Researcher: A tyrosine on one of the target's strands stands out at this site, with tryptophans and a histidine-proline loop nearby. The target is a bacterial AraC-type arabinose-binding/dimerisation domain-containing protein, and the binder is a 64-residue helical minibinder.

Target: MIKAYKLYTDATGNSKVVKGYVPDRQHLPAHQLEFKETPSPAAYDWHPAPCLQYVLTLSGQLEFTTSAAQVFLLKPGDVLLAADLTGAGHKWRLLDDTPWRRAYIRLHSLEDAGFIEDQEQDPL

Starting binder: GEPTPEELVEELIRAEEAGDYAREDELMMELNRMGVSYDELKRLLRKAGVDPEEFLKRVRAAYV

The two are predicted to dock like this:
């Protein structure tokens, strides 16, 4: 199993995060890959995810905060499914001097993501 | 003086047309730092005569 976070917008319009995973050895349909680098220092204030995508972090350590006041860290090797497409969204800041290097993989629909939410949500 | 959000959006359009993606990223972050929401960014793009949905596809997957 490959551990992942998912950002989503709840029924009240707040962005929330849940833990889950992507199953090993599954083919997932996707239509665009982009590699991106953002130098330190960097932060990005409240925004929804611009599109439905996976974010694979290759370097850098970030603090994410959701509009529901949840806080989690995104570190090298972490997988994030960004699906909070509406509402105030989330914000982030780069915590160290290493650039945030990542891959964005755009998906057609949430069903294509293959994300499976954990039955129990441990503290972030 | 300090640029207005409208002036930054005009520069953003020019950066995208020029393929200057480093400058494009800087402008997107500056607009965000100034408190320009995604909805207001779309409004400013429309005011500048640009289809915001088509333009933002070319800006790629913007920052998560």
């Amino acid at each position: 199993m490959i551990k992942a976070y998912k950002l989503y917008t709840d029924a009240t319009g707040n962005s929330k995060v849940v833990k889950g995973y992507v199953p090993d050895r599954q083919h997932l349909p996707a239509h665009q890959l982009e590699f991106k680098e953002t130098p330190s220092p960097a932060a990005y204030d409240w925004h929804p995810a611009p599109c439905l995508q996976y974010v694979l972090t290759l370097s850098g350590q970030l603090e994410f905060t959701t509009s529901a006041a949840q806080v989690f860290l995104l570190k090298p090797g972490d997988v994030l499914l960004a699906a909070d497409l509406t509402g105030a969204g989330h914000k982030w800041r780069l915590l160290d001097d290493t650039p945030w290097r990542r891959a964005y993989i755009r998906l057609h629909s949430l069903e294509d993501a293959g994300f499976i939410e954990d039955q129990e949500q441990d503290p972030l | 003086g300090e640029p207005t959000p409208e002036e930054l959006v005009e520069e953003l359009i020019r950066a995208e047309e020029a393929g200057d993606y480093a400058r494009e990223d800087e402008l997107m972050m500056e607009l965000n730092r100034m408190g320009v929401s995604y909805d207001e960014l779309k409004r400013l793009l429309r005011k500048a005569g640009v289809d915001p949905e088509e333009f933002l596809k070319r800006v790629r997957a913007a920052y998560v």

Modeller: All structures and binding effects here are computed estimates, untested by experiment.

Researcher: Binder Ala61, in helix 4, rests against target Tyr104. Is A61S predicted to be harmful or helpful?

Modeller: Neither, apparently, so the starting design remains the baseline. Serine only grazes target Lys36, and its hydroxyl seems to add nothing.

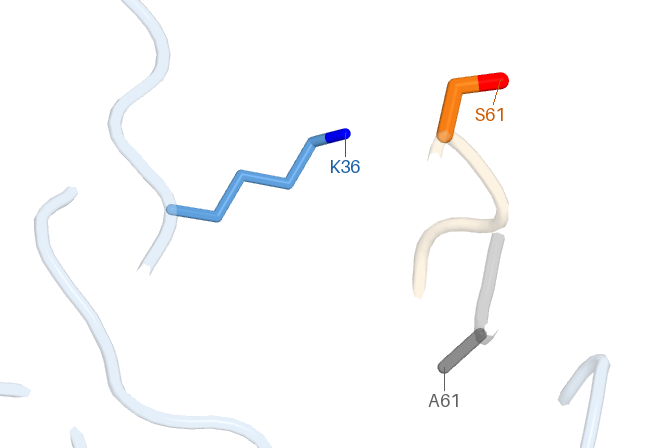
A61S near target Lys36, with the old binder overlaid on the new pose, old side chain gray, new orange and target residues blue. Here and below, any dashes link polar atoms that lie close in one sampled model; some don't hold up in repeat predictions, and the text doesn't count them.

Researcher: M29F/A61S/Y63F adds two substitutions to that one. Met29, in helix 2, touches target Thr38, Ala42 and Tyr44; Tyr63, in helix 4, touches target Lys36, Tyr44 and Trp92. Is this mutant expected to be at least as good as the baseline?

Modeller: Yes, it surpasses it and becomes the baseline. Phe29 meets target Thr38, Tyr44 and Trp92. Phe63 lies against target His47 and Pro50, its backbone hydrogen-bonding to Tyr104. Aromatic packing may help, but this mutant cannot apportion the credit.

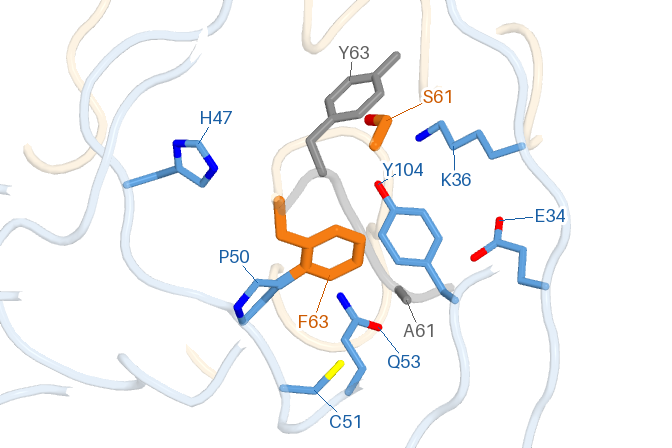
Y63F and A61S with target Lys36, His47, Pro50 and Tyr104.

Researcher: F63A removes that ring from target His47 and Pro50. Will the modelled binder engage more strongly?

Modeller: No, less strongly. Alanine touches only target Tyr44, and a methyl group probably cannot replace the ring's broad surface.

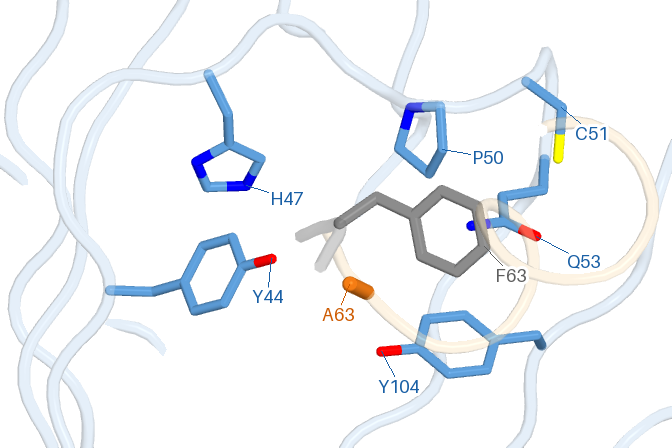
F63A with target Tyr44, His47 and Pro50.

Researcher: The binder's terminal Val64 contacts target Val55, Phe64, Leu80 and Ala82, with backbone hydrogen bonds to His47 and Tyr104. Does V64T give better predicted affinity?

Modeller: No, about equal, so valine stays. Threonine, similarly shaped, keeps target Val55 and hydrogen-bonds to Gln53, perhaps offsetting the lost contacts.

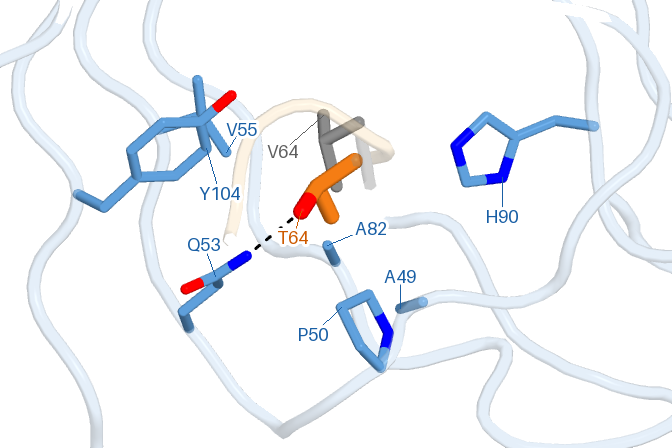
V64T with target Gln53, Val55 and Ala82.

Researcher: Asn32, in helix 2, leans on target Tyr44 and hydrogen-bonds to the backbone of Ala43 and Asp45. Lys57's backbone, in helix 4, bonds to target Arg106, and Phe63 covers His47 and Pro50. Does N32E/K57E/F63R make the modelled binder stickier?

Modeller: No, far less sticky, with no reliable placement on the target. Glutamate cannot donate hydrogen bonds as asparagine's amide does, and arginine puts charge on a packing surface, but the causes are entangled.

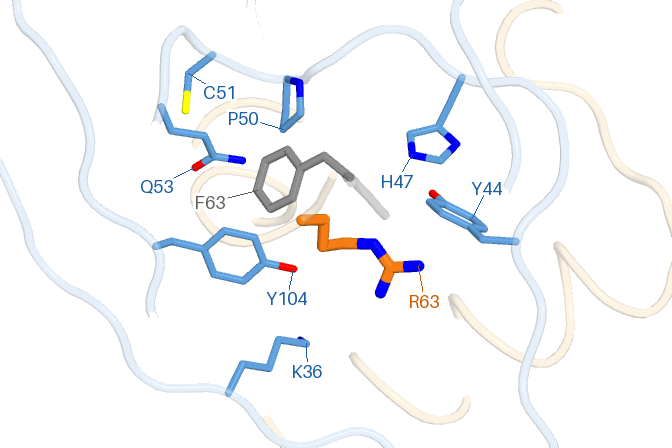
F63R with target His47, Pro50 and Tyr104.

Researcher: Asp25, in helix 2, forms a salt bridge with target Lys36, which Ser61 brushes. Arg60, in helix 4, pairs with target Glu34 and bonds to Gln53, but sits near positive Arg106. Is D25E/R60Y/S61V computed to hurt or help?

Modeller: Neither, apparently, and the baseline stands. Glu25 keeps the salt bridge. Tyr60 reaches target Tyr44, His47 and Pro50, while Val61 touches Cys51 and bonds to Gln53 through its backbone. Phe63 loses target Pro50, so gains and losses may cancel.

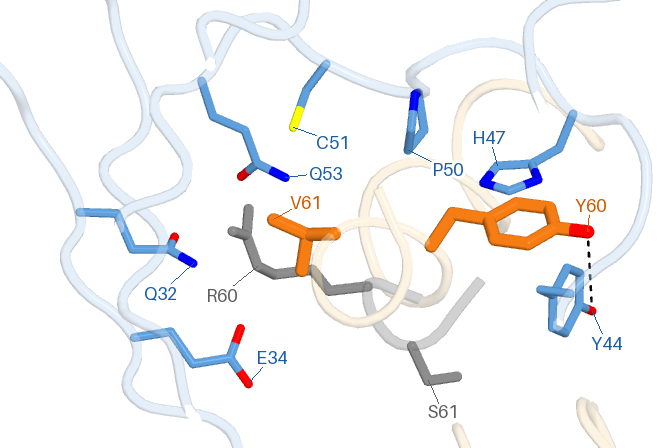
R60Y and S61V with target Tyr44, His47, Pro50 and Cys51.

Researcher: F29M restores methionine where the ring meets target Thr38, Tyr44 and Trp92. Is it predicted to match the baseline?

Modeller: No, it falls short. Methionine keeps only target Tyr44. This isolates a contribution from Phe29, whose rigid ring probably spans the aromatic patch better.

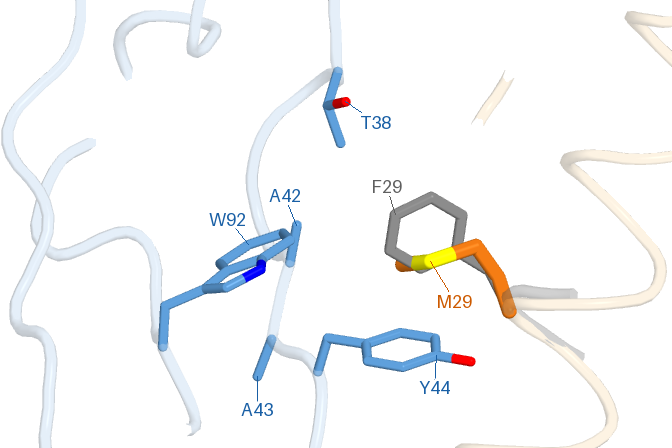
F29M with target Thr38, Tyr44 and Trp92.

Researcher: F29R/Y38R/F63Y changes Phe29 on that patch, Phe63 on target His47 and Pro50, and the binder's Tyr38, in helix 3, on target His47 and Pro48. Should we expect stronger engagement?

Modeller: No, much weaker, and the docking is uncertain. The starting design accommodated Tyr63, so I suspect the arginines replacing packed rings, though neither is isolated.

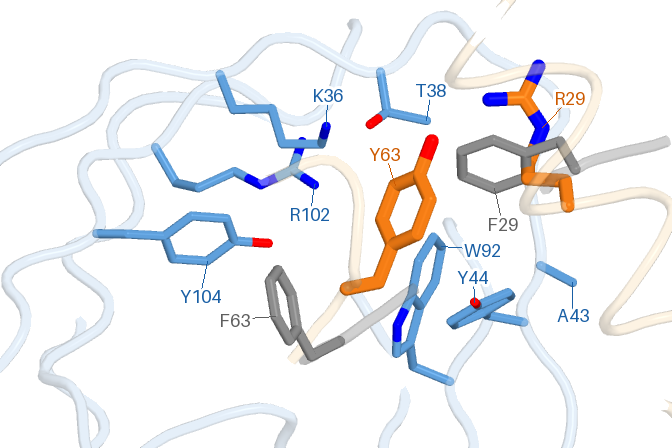
F63Y and F29R with target Thr38, Tyr44 and Trp92.

Researcher: D25S replaces the acid paired with target Lys36. Does computed affinity improve?

Modeller: No, it is poorer. Serine hardly reaches the lysine. Since glutamate kept the salt bridge, negative charge seems to be what matters.

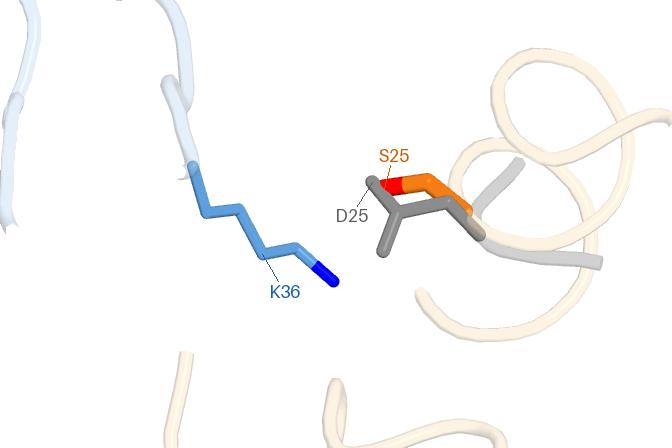
D25S with target Lys36.

Researcher: Ala62, in helix 4, sits against target Tyr44. Is A62Q predicted to be stickier?

Modeller: No, less sticky. Glutamine touches target Pro50 instead. The longer, polar side chain may not fit alanine's place.

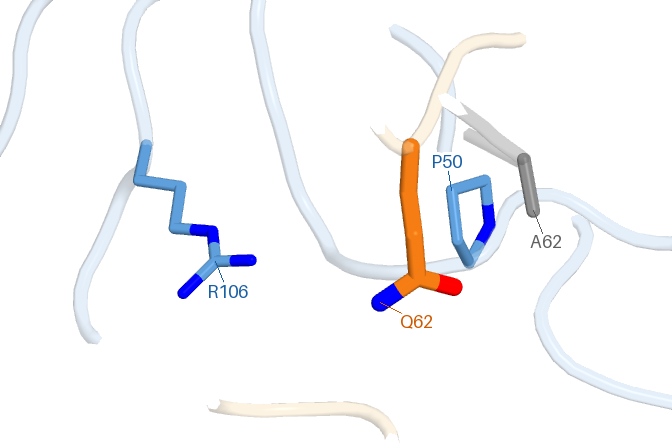
A62Q with target Pro50 and Arg106, the old binder overlaid on the new pose.

Researcher: F63R alone replaces the ring on target His47 and Pro50. Is that harmful or helpful in the prediction?

Modeller: Very harmful, apparently, leaving no dependable pose. Burying a charge here probably costs more than merely losing the ring, and could suffice to explain the N32E/K57E/F63R result.

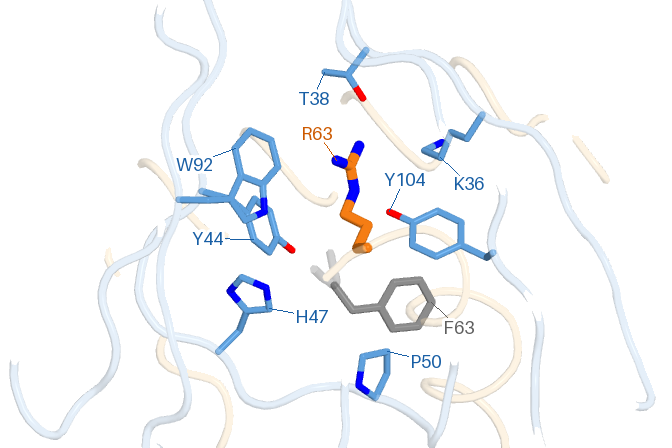
F63R with target Tyr44, His47 and Pro50.

Researcher: S61A reverts the serine that skims target Lys36. Is it expected to clear the baseline's bar?

Modeller: Yes, it surpasses it and is carried forward. Ala61's backbone bonds to target Arg102, Phe29 adds Ala42, and the backbones of binder Met28 and Val64 bond to target Tyr44 and Gln53, respectively. Alanine's helix preference may help, though the opposite swap was neutral earlier, so context matters.

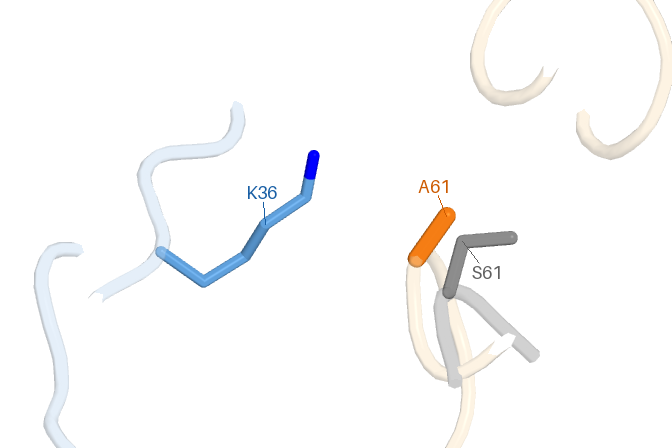
S61A with target Lys36.

Researcher: Besides Ala61's bond to target Arg102, Ala62 now touches target Tyr44 and bonds to Trp92 through its backbone. Val64 nestles among target Phe64, His90 and Trp100. Will A61Y/A62M/V64N engage more strongly in the model?

Modeller: No, far less strongly, without a trustworthy arrangement. Bulkier side chains may crowd the tail, and asparagine may suit the hydrophobic pocket poorly; I cannot separate these effects.

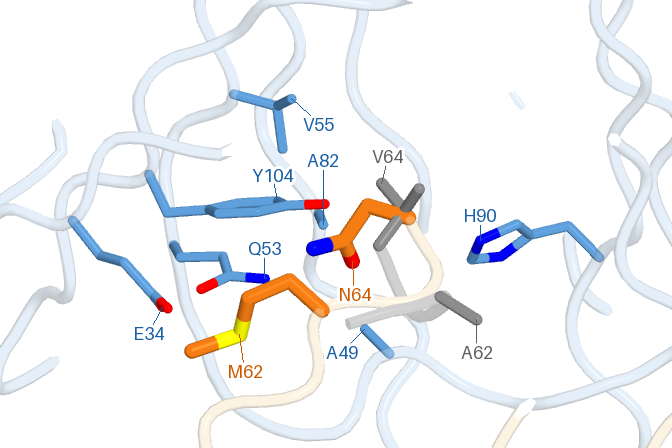
V64N and A62M with target Gln53, Val55 and His90.

Researcher: N32A removes the amide that lies on target Tyr44 and bonds to the backbone of Ala43 and Asp45. Is predicted affinity better?

Modeller: No, far poorer, and no convincing pose emerges. Alanine's side chain cannot make those hydrogen bonds, which probably anchor helix 2.

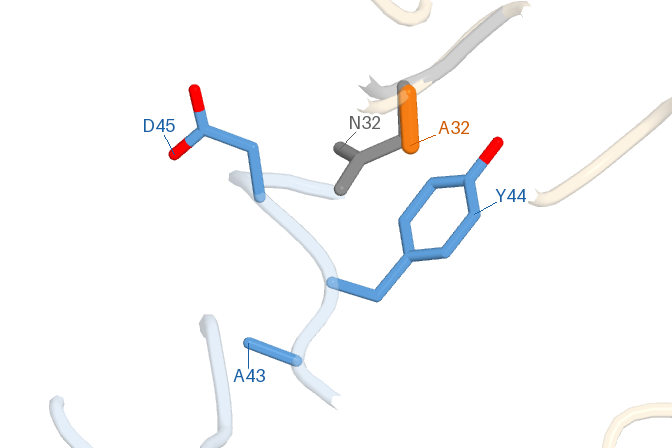
N32A overlaid on the earlier design's pose, with target Ala43, Tyr44 and Asp45.

Researcher: R60Y alone replaces the arginine paired with target Glu34 and close to Arg106. Is the modelled binder stickier?

Modeller: No, less sticky. Tyrosine reaches target Tyr44, His47 and Pro50, but the salt bridge goes and binder Ala62 loses Tyr44 and Trp92, despite gaining other partners. The ring may compete with the binder's own tail for space.

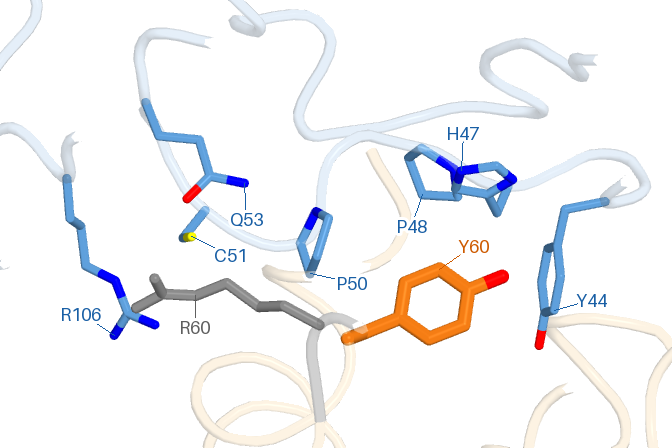
R60Y with target Tyr44, His47, Pro50 and Arg106.

Researcher: Phe29 covers target Thr38, Ala42, Tyr44 and Trp92, Asn32 holds the target backbone, and Leu56, in helix 4, just brushes target Pro50. Is F29I/N32H/L56V predicted to harm or help?

Modeller: It apparently does great harm, with no credible placement. Losing both the ring and the amide fits the single mutants, though Val56's share is unknown.

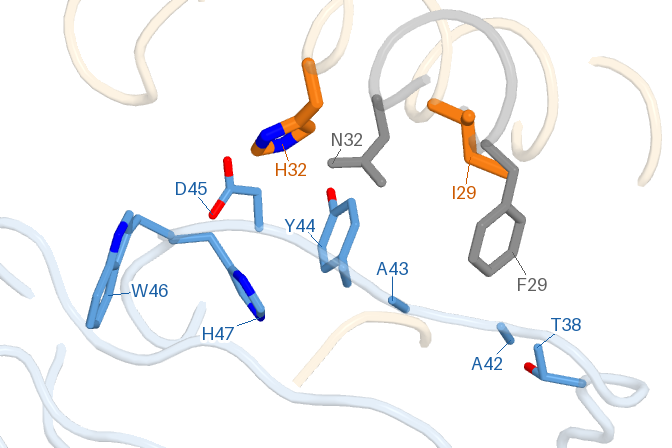
F29I and N32H with target Thr38, Ala43, Tyr44 and Asp45.

Researcher: R60G removes the side chain near target Glu34 and Arg106 altogether. Is it predicted to be as good as the baseline?

Modeller: Yes, and it surpasses it, becoming the new baseline. Glycine only grazes target Pro50. Ala61's backbone switches to target Gln53, while Ala62 meets Lys36 and bonds to Arg102. Tyrosine also removed the repulsion from Arg106 and gave similar tail contacts, so neither explains the gain alone. Glycine's small size or flexibility may let the tail settle.

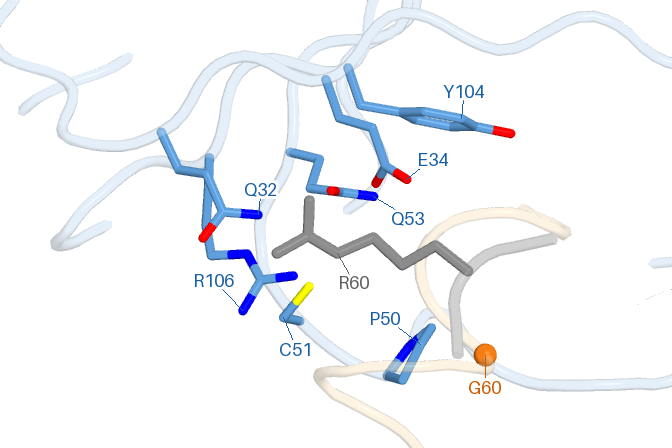
R60G with target Glu34, Pro50 and Arg106.

Researcher: Which design is best overall?

Modeller: That one, M29F/R60G/Y63F relative to the start. It has a confidently modelled interface and far better predicted binding.

Final binder: GEPTPEELVEELIRAEEAGDYAREDELMFELNRMGVSYDELKRLLRKAGVDPEEFLKRVGAAFV

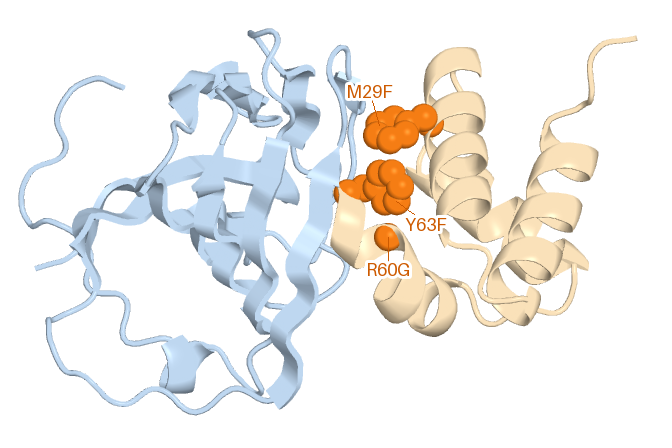
The final complex, target pale blue and binder pale orange, with side chains differing from the start as orange spheres.

Researcher: What does this target want from a binder?

Modeller: In helix 2, the predictions favor an acid at 25 for target Lys36, phenylalanine at 29 against target Tyr44 and Trp92, and asparagine at 32 for the target backbone. Binder Tyr38 covers target His47 and Pro48, though its contribution is never isolated.

In the tail, they favor glycine at 60, alanines at 61 and 62, a ring at 63, and valine or threonine at 64. Here the binder's backbone ends up hydrogen-bonding to target His47, Gln53, Trp92, Arg102 and Tyr104. They argue against arginine at 63, tyrosine at 60, glutamine at 62, and giving up the charge at 25, the ring at 29 or the amide at 32.